Designing a small binder for a DUF4276 family protein from Pseudomonadota

Target sequence: MVRLVCQELESWYIADLNALALAFPECKIDTPALRKRFAQPDSWKKPSAELERLIPAFQKRSGARLMADRLREEDSRSPSFRAFVNGVRRLAHELGYQAPA

Starting binder: QSEREFLREMLPAFAAALHKRLPGLPPDKIALAFFKAMIRYFPGVAGFSKMSESQRKEFLSRLPEIVEEIKNQ

The predicted pose of the binder on its target:
């Protein structure tokens, strides 16, 4: 099995067009055409370049701040995003955090 | 393998710092907060396991500030 390594965090952004549309409401982002184009978001070599073409206002740092609050596992088409979130969740559960006694 | 080692280094420290400021968060909320913090503070890193040792130390040294910002959101 070959699992594509995520080259840029922007793969996770093109994987979640609902979140992108909420972050950049002036742009027409969440469309069936783009969902098809980004069906395999982890395979893109330069998703940041494609995002900058689609969303002229996108910048790496400010875009990350906007997307950090909006990305959702249930909306994502990225296997690498889901794997990372699941890994973090599993470890958090193994640590067993709960209210102090 | 390196992603797993990364998480076992970073997440317990983050979770302890977060718990100290916001006790009682369930594991799913802790995981979400960690994920958001990683994206927000290290947006240029392709794969968090590729953070340099100095970037990892920076994140750990800034944990009190980072979790305080989370608390205030």
């Amino acid at each position: 099995m070959v699992r594509l390594v995520c080259q840029e965090l922007e793969s996770w952004y093109i994987a979640d067009l609902n979140a992108l549309a909420l972050a950049f409401p002036e742009c027409k982002i969440d469309t069936p055409a783009l969902r098809k184009r980004f069906a395999q978001p982890d395979s893109w070599k330069k998703p940041s370049a494609e995002l900058e073409r689609l969303i002229p206002a996108f910048q790496k740092r400010s875009g990350a701040r906007l997307m950090a609050d909006r990305l959702r596992e249930e909306d994502s088409r990225s296997p690498s995003f889901r794997a990372f979130v699941n890994g973090v969740r599993r470890l958090a559960h193994e640590l067993g955090y709960q209210a102090p006694a | 393998q390196s992603e797993r080692e990364f998480l076992r280094e970073m997440l317990p420290a983050f979770a302890a710092a977060l718990h100290k400021r916001l006790p009682g968060l369930p594991p799913d909320k802790i995981a979400l907060a960690f994920f958001k913090a990683m994206i927000r503070y290290f947006p240029g890193v392709a794969g968090f396991s590729k953070m340099s040792e100095s970037q990892r130390k920076e994140f750990l040294s800034r944990l009190p500030e980072i979790v305080e910002e989370i608390k205030n959101q």

Every structure and binding outcome here is a computed prediction, and none has been measured.

1. In which direction is L11D predicted to shift affinity for the target? Sharply downward. Binder L11, on helix 1, lies against target V88, L91, A92 and L95, whereas the aspartate variant finds no reliable binding position. Burying a charge in this nonpolar patch is probably too costly.

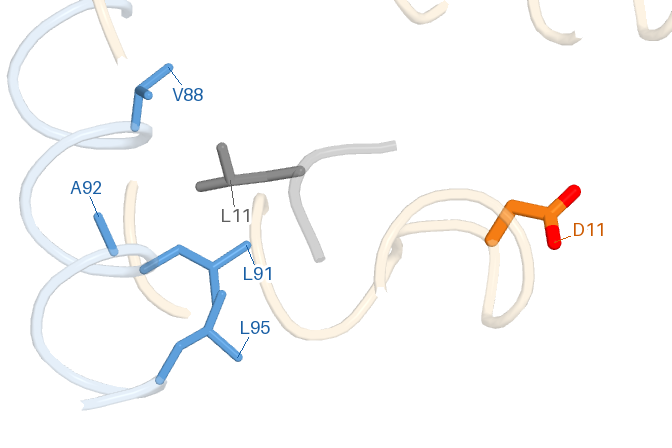
L11D overlaid on the earlier pose near target V88, L91, A92 and L95, with the old side chain gray, the new one orange and target residues blue. Dashes in these pictures mark polar contacts in a single prediction; the description keeps to bonds found in a majority of the models.

2. Is the binder with L11F and F48L expected to be weaker or stronger? Much weaker. Binder F11 keeps the leucine's partners, while loop residue 48 still meets target L9 and F84 but loses W12. That lost aromatic contact may matter, though bulk at position 11 could also be responsible.

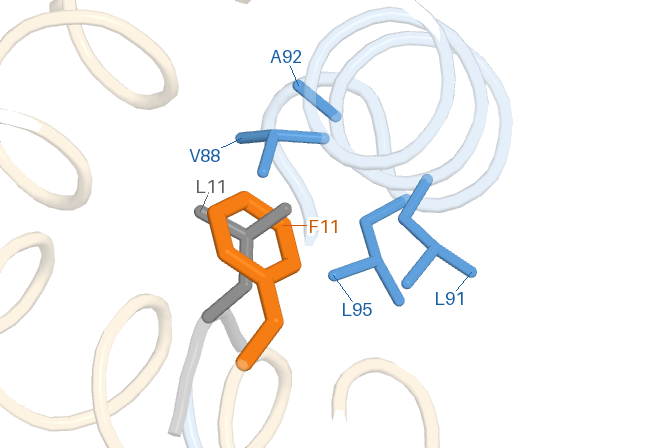
L11F beside target V88, L91, A92 and L95.

3. How do G44N and K71A alter predicted recognition of the target? Recognition improves, and both substitutions enter the working design. Binder loop residue 44 only grazes target K60 before and after, and residue 71, on helix 3, has no lasting contact in either form. Binder A46 loses target Q7. The contacts do not explain the gain.

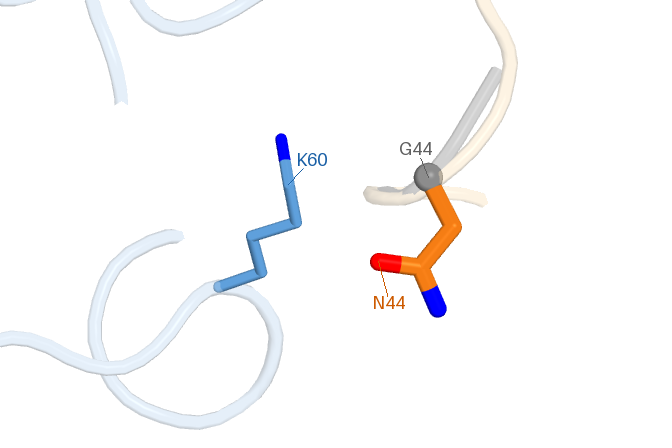
G44N beside target K60.

4. Which way is affinity likely to move with P27S and I39Y? Steeply down. On binder helix 2, P27 rests on target A92 and H93, and I39 fits against target W12, A64 and A68. The variant has no dependable pose. Tyrosine may crowd its site, or serine may loosen the start of the helix.

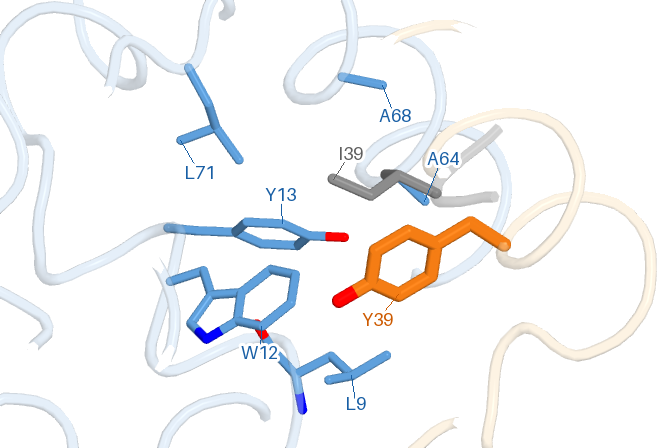
I39Y among target L9, W12, Y13, A64, A68 and L71.

5. Weaker or stronger in the model: the binder with L11F and R40Y? Far weaker. Binder F11 covers target V88, L91 and A92 and also reaches L95. On helix 2, Y40 keeps contact with target R65 and removes a like-charge pairing there, but gives up the salt bridge to target D69. That loss is a plausible cause, although L11F, shared with step 2, remains suspect.

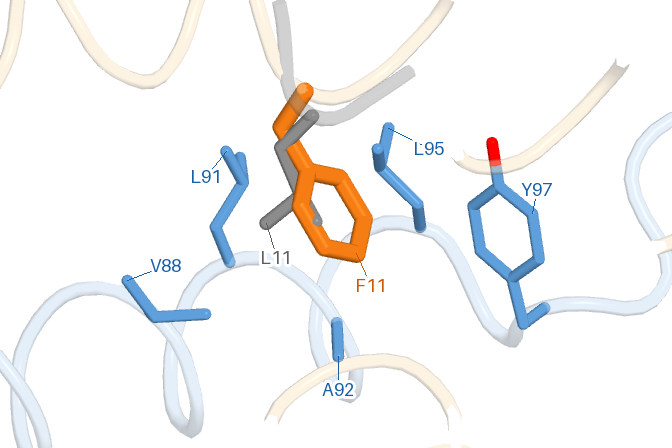
L11F with target V88, L91, A92, L95 and Y97.

6. What do K36L and F48S do to computed recognition? It worsens greatly. Binder K36, on helix 2, lies against target A68, which leucine scarcely reaches. Serine at 48 leaves target L9, W12 and F84 altogether. Binder A46 picks up L9, but binder E3, L7 and F35 lose target F84, G87 and L71, respectively. Removing the large ring plausibly unsettles the wider interface, though K36L may contribute.

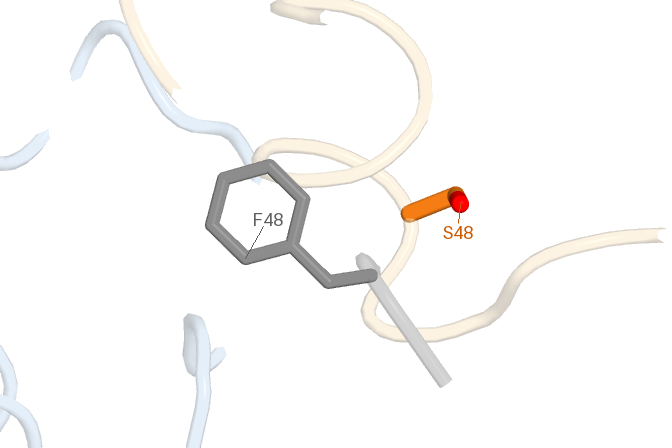
F48S, with the old binder overlaid on the new pose and no target residue near enough to draw.

7. Predict the direction in which P27D shifts affinity. Downward; affinity likely drops a long way. Binder D27 still touches target A92 and H93, but neighbouring binder D28 loses its hydrogen bond to H93. Proline's rigid, nonpolar ring may suit this spot and hold the start of helix 2 in place.

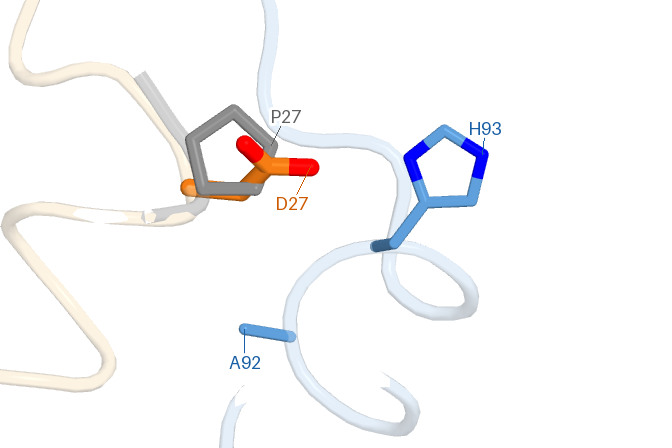
P27D beside target A92 and H93.

8. Should L11K with A31E make a weaker or a stronger binder? A much weaker one, by prediction. Binder L11 meets target V88, L91 and A92, and A31, on helix 2, sits against target V88 and R89. The variant has no convincing docked position. Both substitutions bring charge toward V88, which probably outweighs any attraction between glutamate and R89.

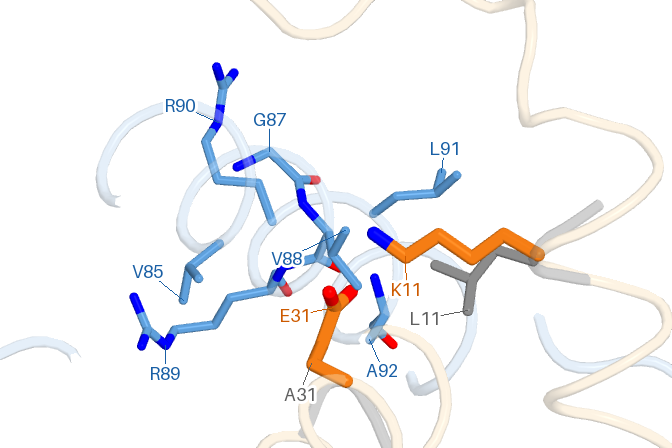
L11K and A31E overlaid on the earlier pose near target V88, R89, L91 and A92.

9. How is recognition expected to change with L11I and P12K? It worsens markedly. Binder I11 keeps target L91 but trades V88 and A92 for V2, while K12, like the proline, touches target L95. The binder shifts: its H19 and P27 gain target Y97 and R89, but its E3 loses F84 and its L7 loses G87 and V88. Either substitution could be displacing helix 1.

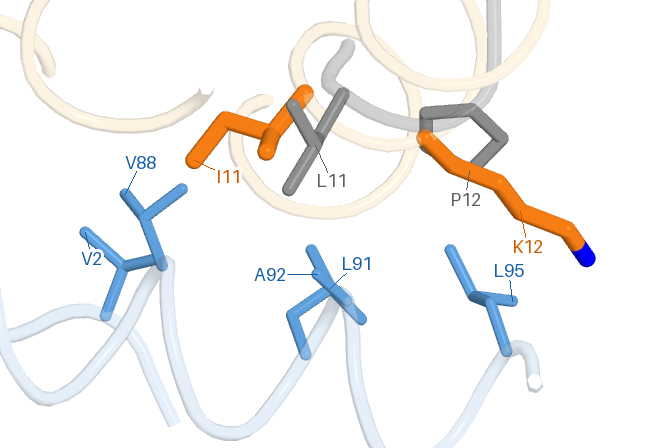
L11I and P12K with target V2, V88, L91, A92 and L95.

10. Where do F42M and F48T send predicted affinity? Far downward. Binder loop residue F42 only brushes target L9, whereas F48 nestles against L9, W12 and F84. No trustworthy pose remains. As in steps 2 and 6, a smaller residue at 48 accompanies a large loss, suggesting that the ring matters, though it is never changed alone.

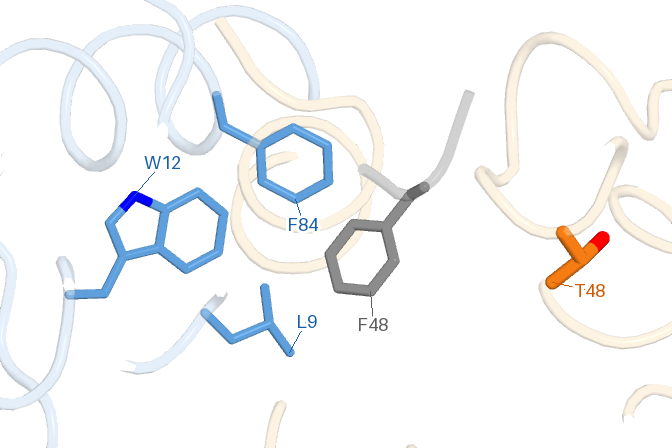
F48T overlaid on the earlier pose near target L9, W12 and F84.

11. Weaker or stronger, as modelled: the binder with L7Y and F34L? Much weaker. Binder L7, on helix 1, lies across target F84, G87 and V88, and F34, on helix 2, also meets V88. The variant cannot be placed with confidence. Tyrosine may be too large for the close approach at G87, or leucine may leave a gap at V88.

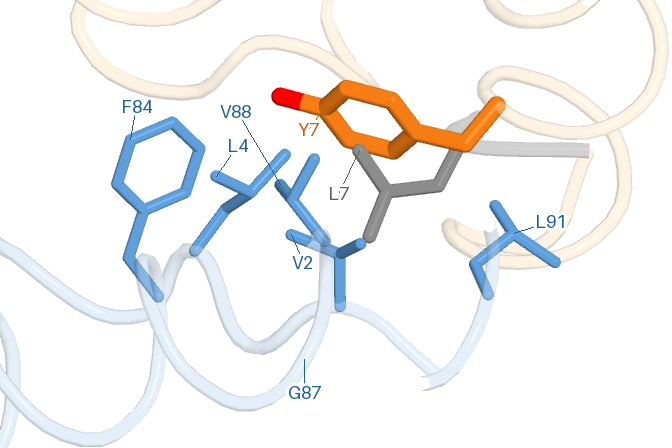
L7Y overlaid on the earlier pose near target F84, G87, V88 and L91.

12. How does F35I alter modelled recognition? Recognition improves, and the substitution joins the working design. Binder F35, on helix 2, touches target W12, L71, F81, F84 and V85. Isoleucine keeps F84 and V85, releases the others and adds V88. A compact branched side chain may fit this target helix better, so fit appears to count for more than reach.

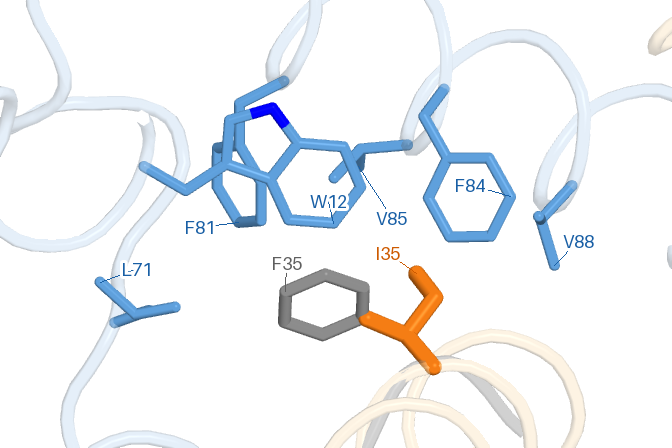
F35I among target W12, L71, F81, F84, V85 and V88.

13. In which direction should L11V shift affinity? Neither; predicted affinity is about the same, and the working design keeps leucine. Binder V11 retains target L91 but loses V88 and A92, while binder H19 gains target Y97. A smaller nonpolar residue seems tolerable here, so branching alone is unlikely to explain step 9.

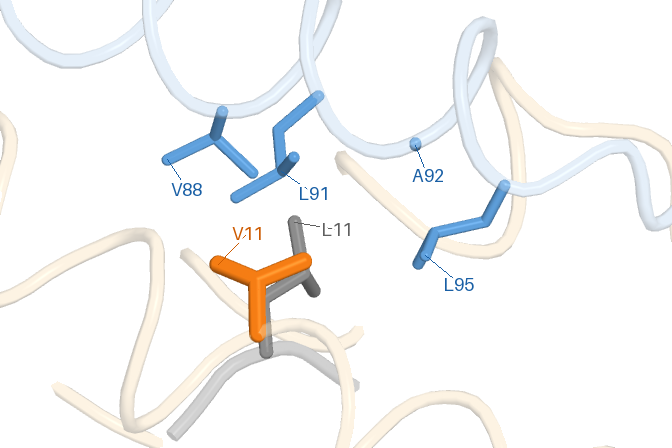
L11V beside target V88, L91, A92 and L95.

14. Is the binder with A31I predicted to be weaker or stronger? Far weaker. Binder residue 31 keeps target V88 but swaps R89 for A92. Binder P27 loses target A92 and H93, and binder D28 loses its salt bridge to R89, although binder R4 gains one to target E94. The extra bulk probably pries the start of helix 2 away.

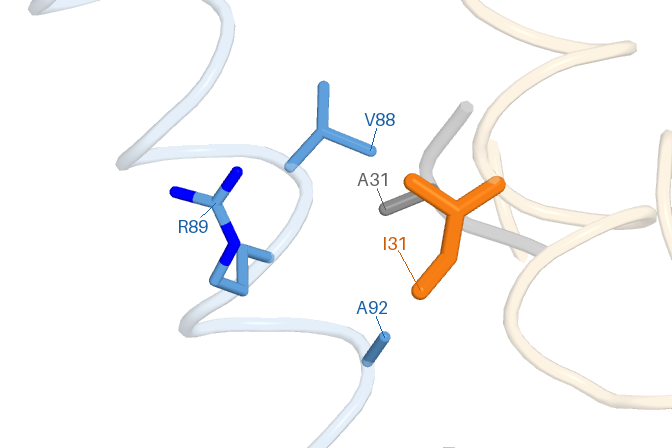
A31I beside target V88, R89 and A92.

15. How do L32D and Y41N affect computed recognition? It improves, and both enter the working design. Neither original helix 2 residue has a lasting target contact, nor does N41. Binder D32 forms a salt bridge with target R89 as binder D28 loses its own, and binder P43 loses target A64. Position 32 may offer a better approach to R89, but neither substitution is tested alone.

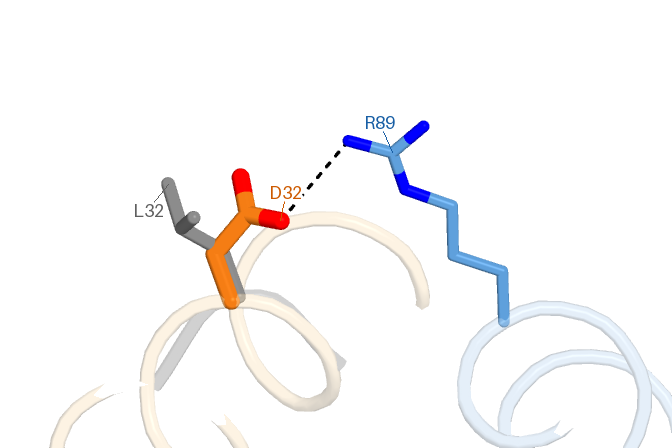
L32D beside target R89.

16. Predict how K36Q and R40E shift affinity. Downward; affinity likely falls sharply. Binder K36 and R40 both touch target A68 and form salt bridges with D69, while R40 also lies against the like-charged R65. The variant settles into no reliable pose. Removing both positive charges and placing an acid near D69 probably costs more than any relief at R65.

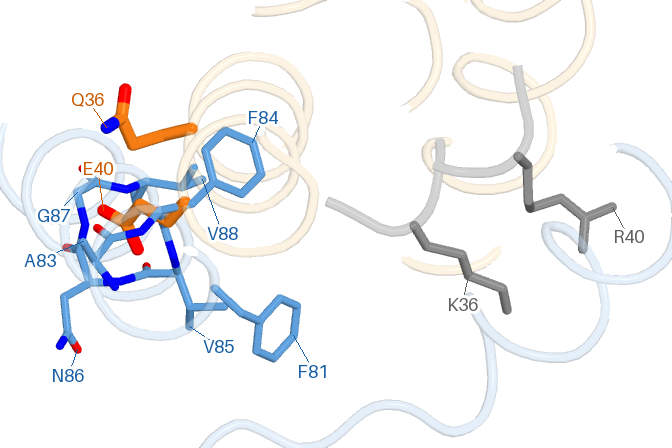
K36Q and R40E overlaid on the earlier pose, with target F81, F84, V85 and V88 among the residues drawn.

The best design overall comes from step 15 and carries L32D, F35I, Y41N, G44N and K71A. It is predicted to bind far better than the starting binder, with a confidently modelled interface.

Final binder: QSEREFLREMLPAFAAALHKRLPGLPPDKIADAFIKAMIRNFPNVAGFSKMSESQRKEFLSRLPEIVEEIANQ

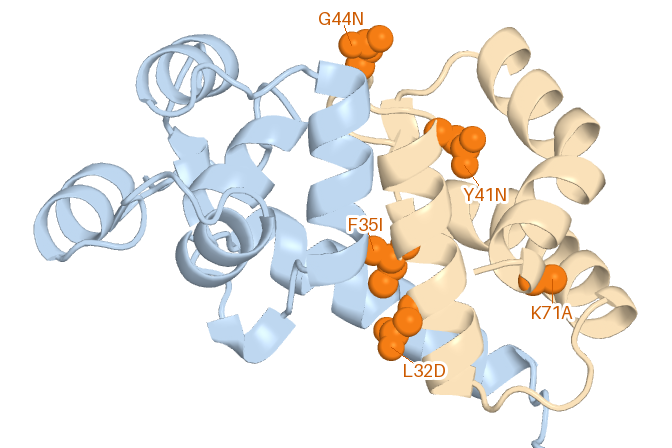
The final complex, with the target pale blue, the binder pale orange and side chains that differ from the start as orange spheres.

The predictions favor nonpolar coverage of the target helix spanning F84 to L95. On the binder, that means leucine or valine at 11, isoleucine over phenylalanine at 35, a small alanine at 31 and proline at 27. Evidence from paired substitutions also supports keeping binder L7 and F34 by target V88, and binder I39 and aromatic F48 by target W12. Around this core, the models favor positive binder residues at 36 and 40 facing target D69, and an acid at 32 facing target R89. They disfavor aspartate at binder 11 or 27, bulk at 31 and, less certainly, a smaller residue at 48 or the loss of positive charge near target D69.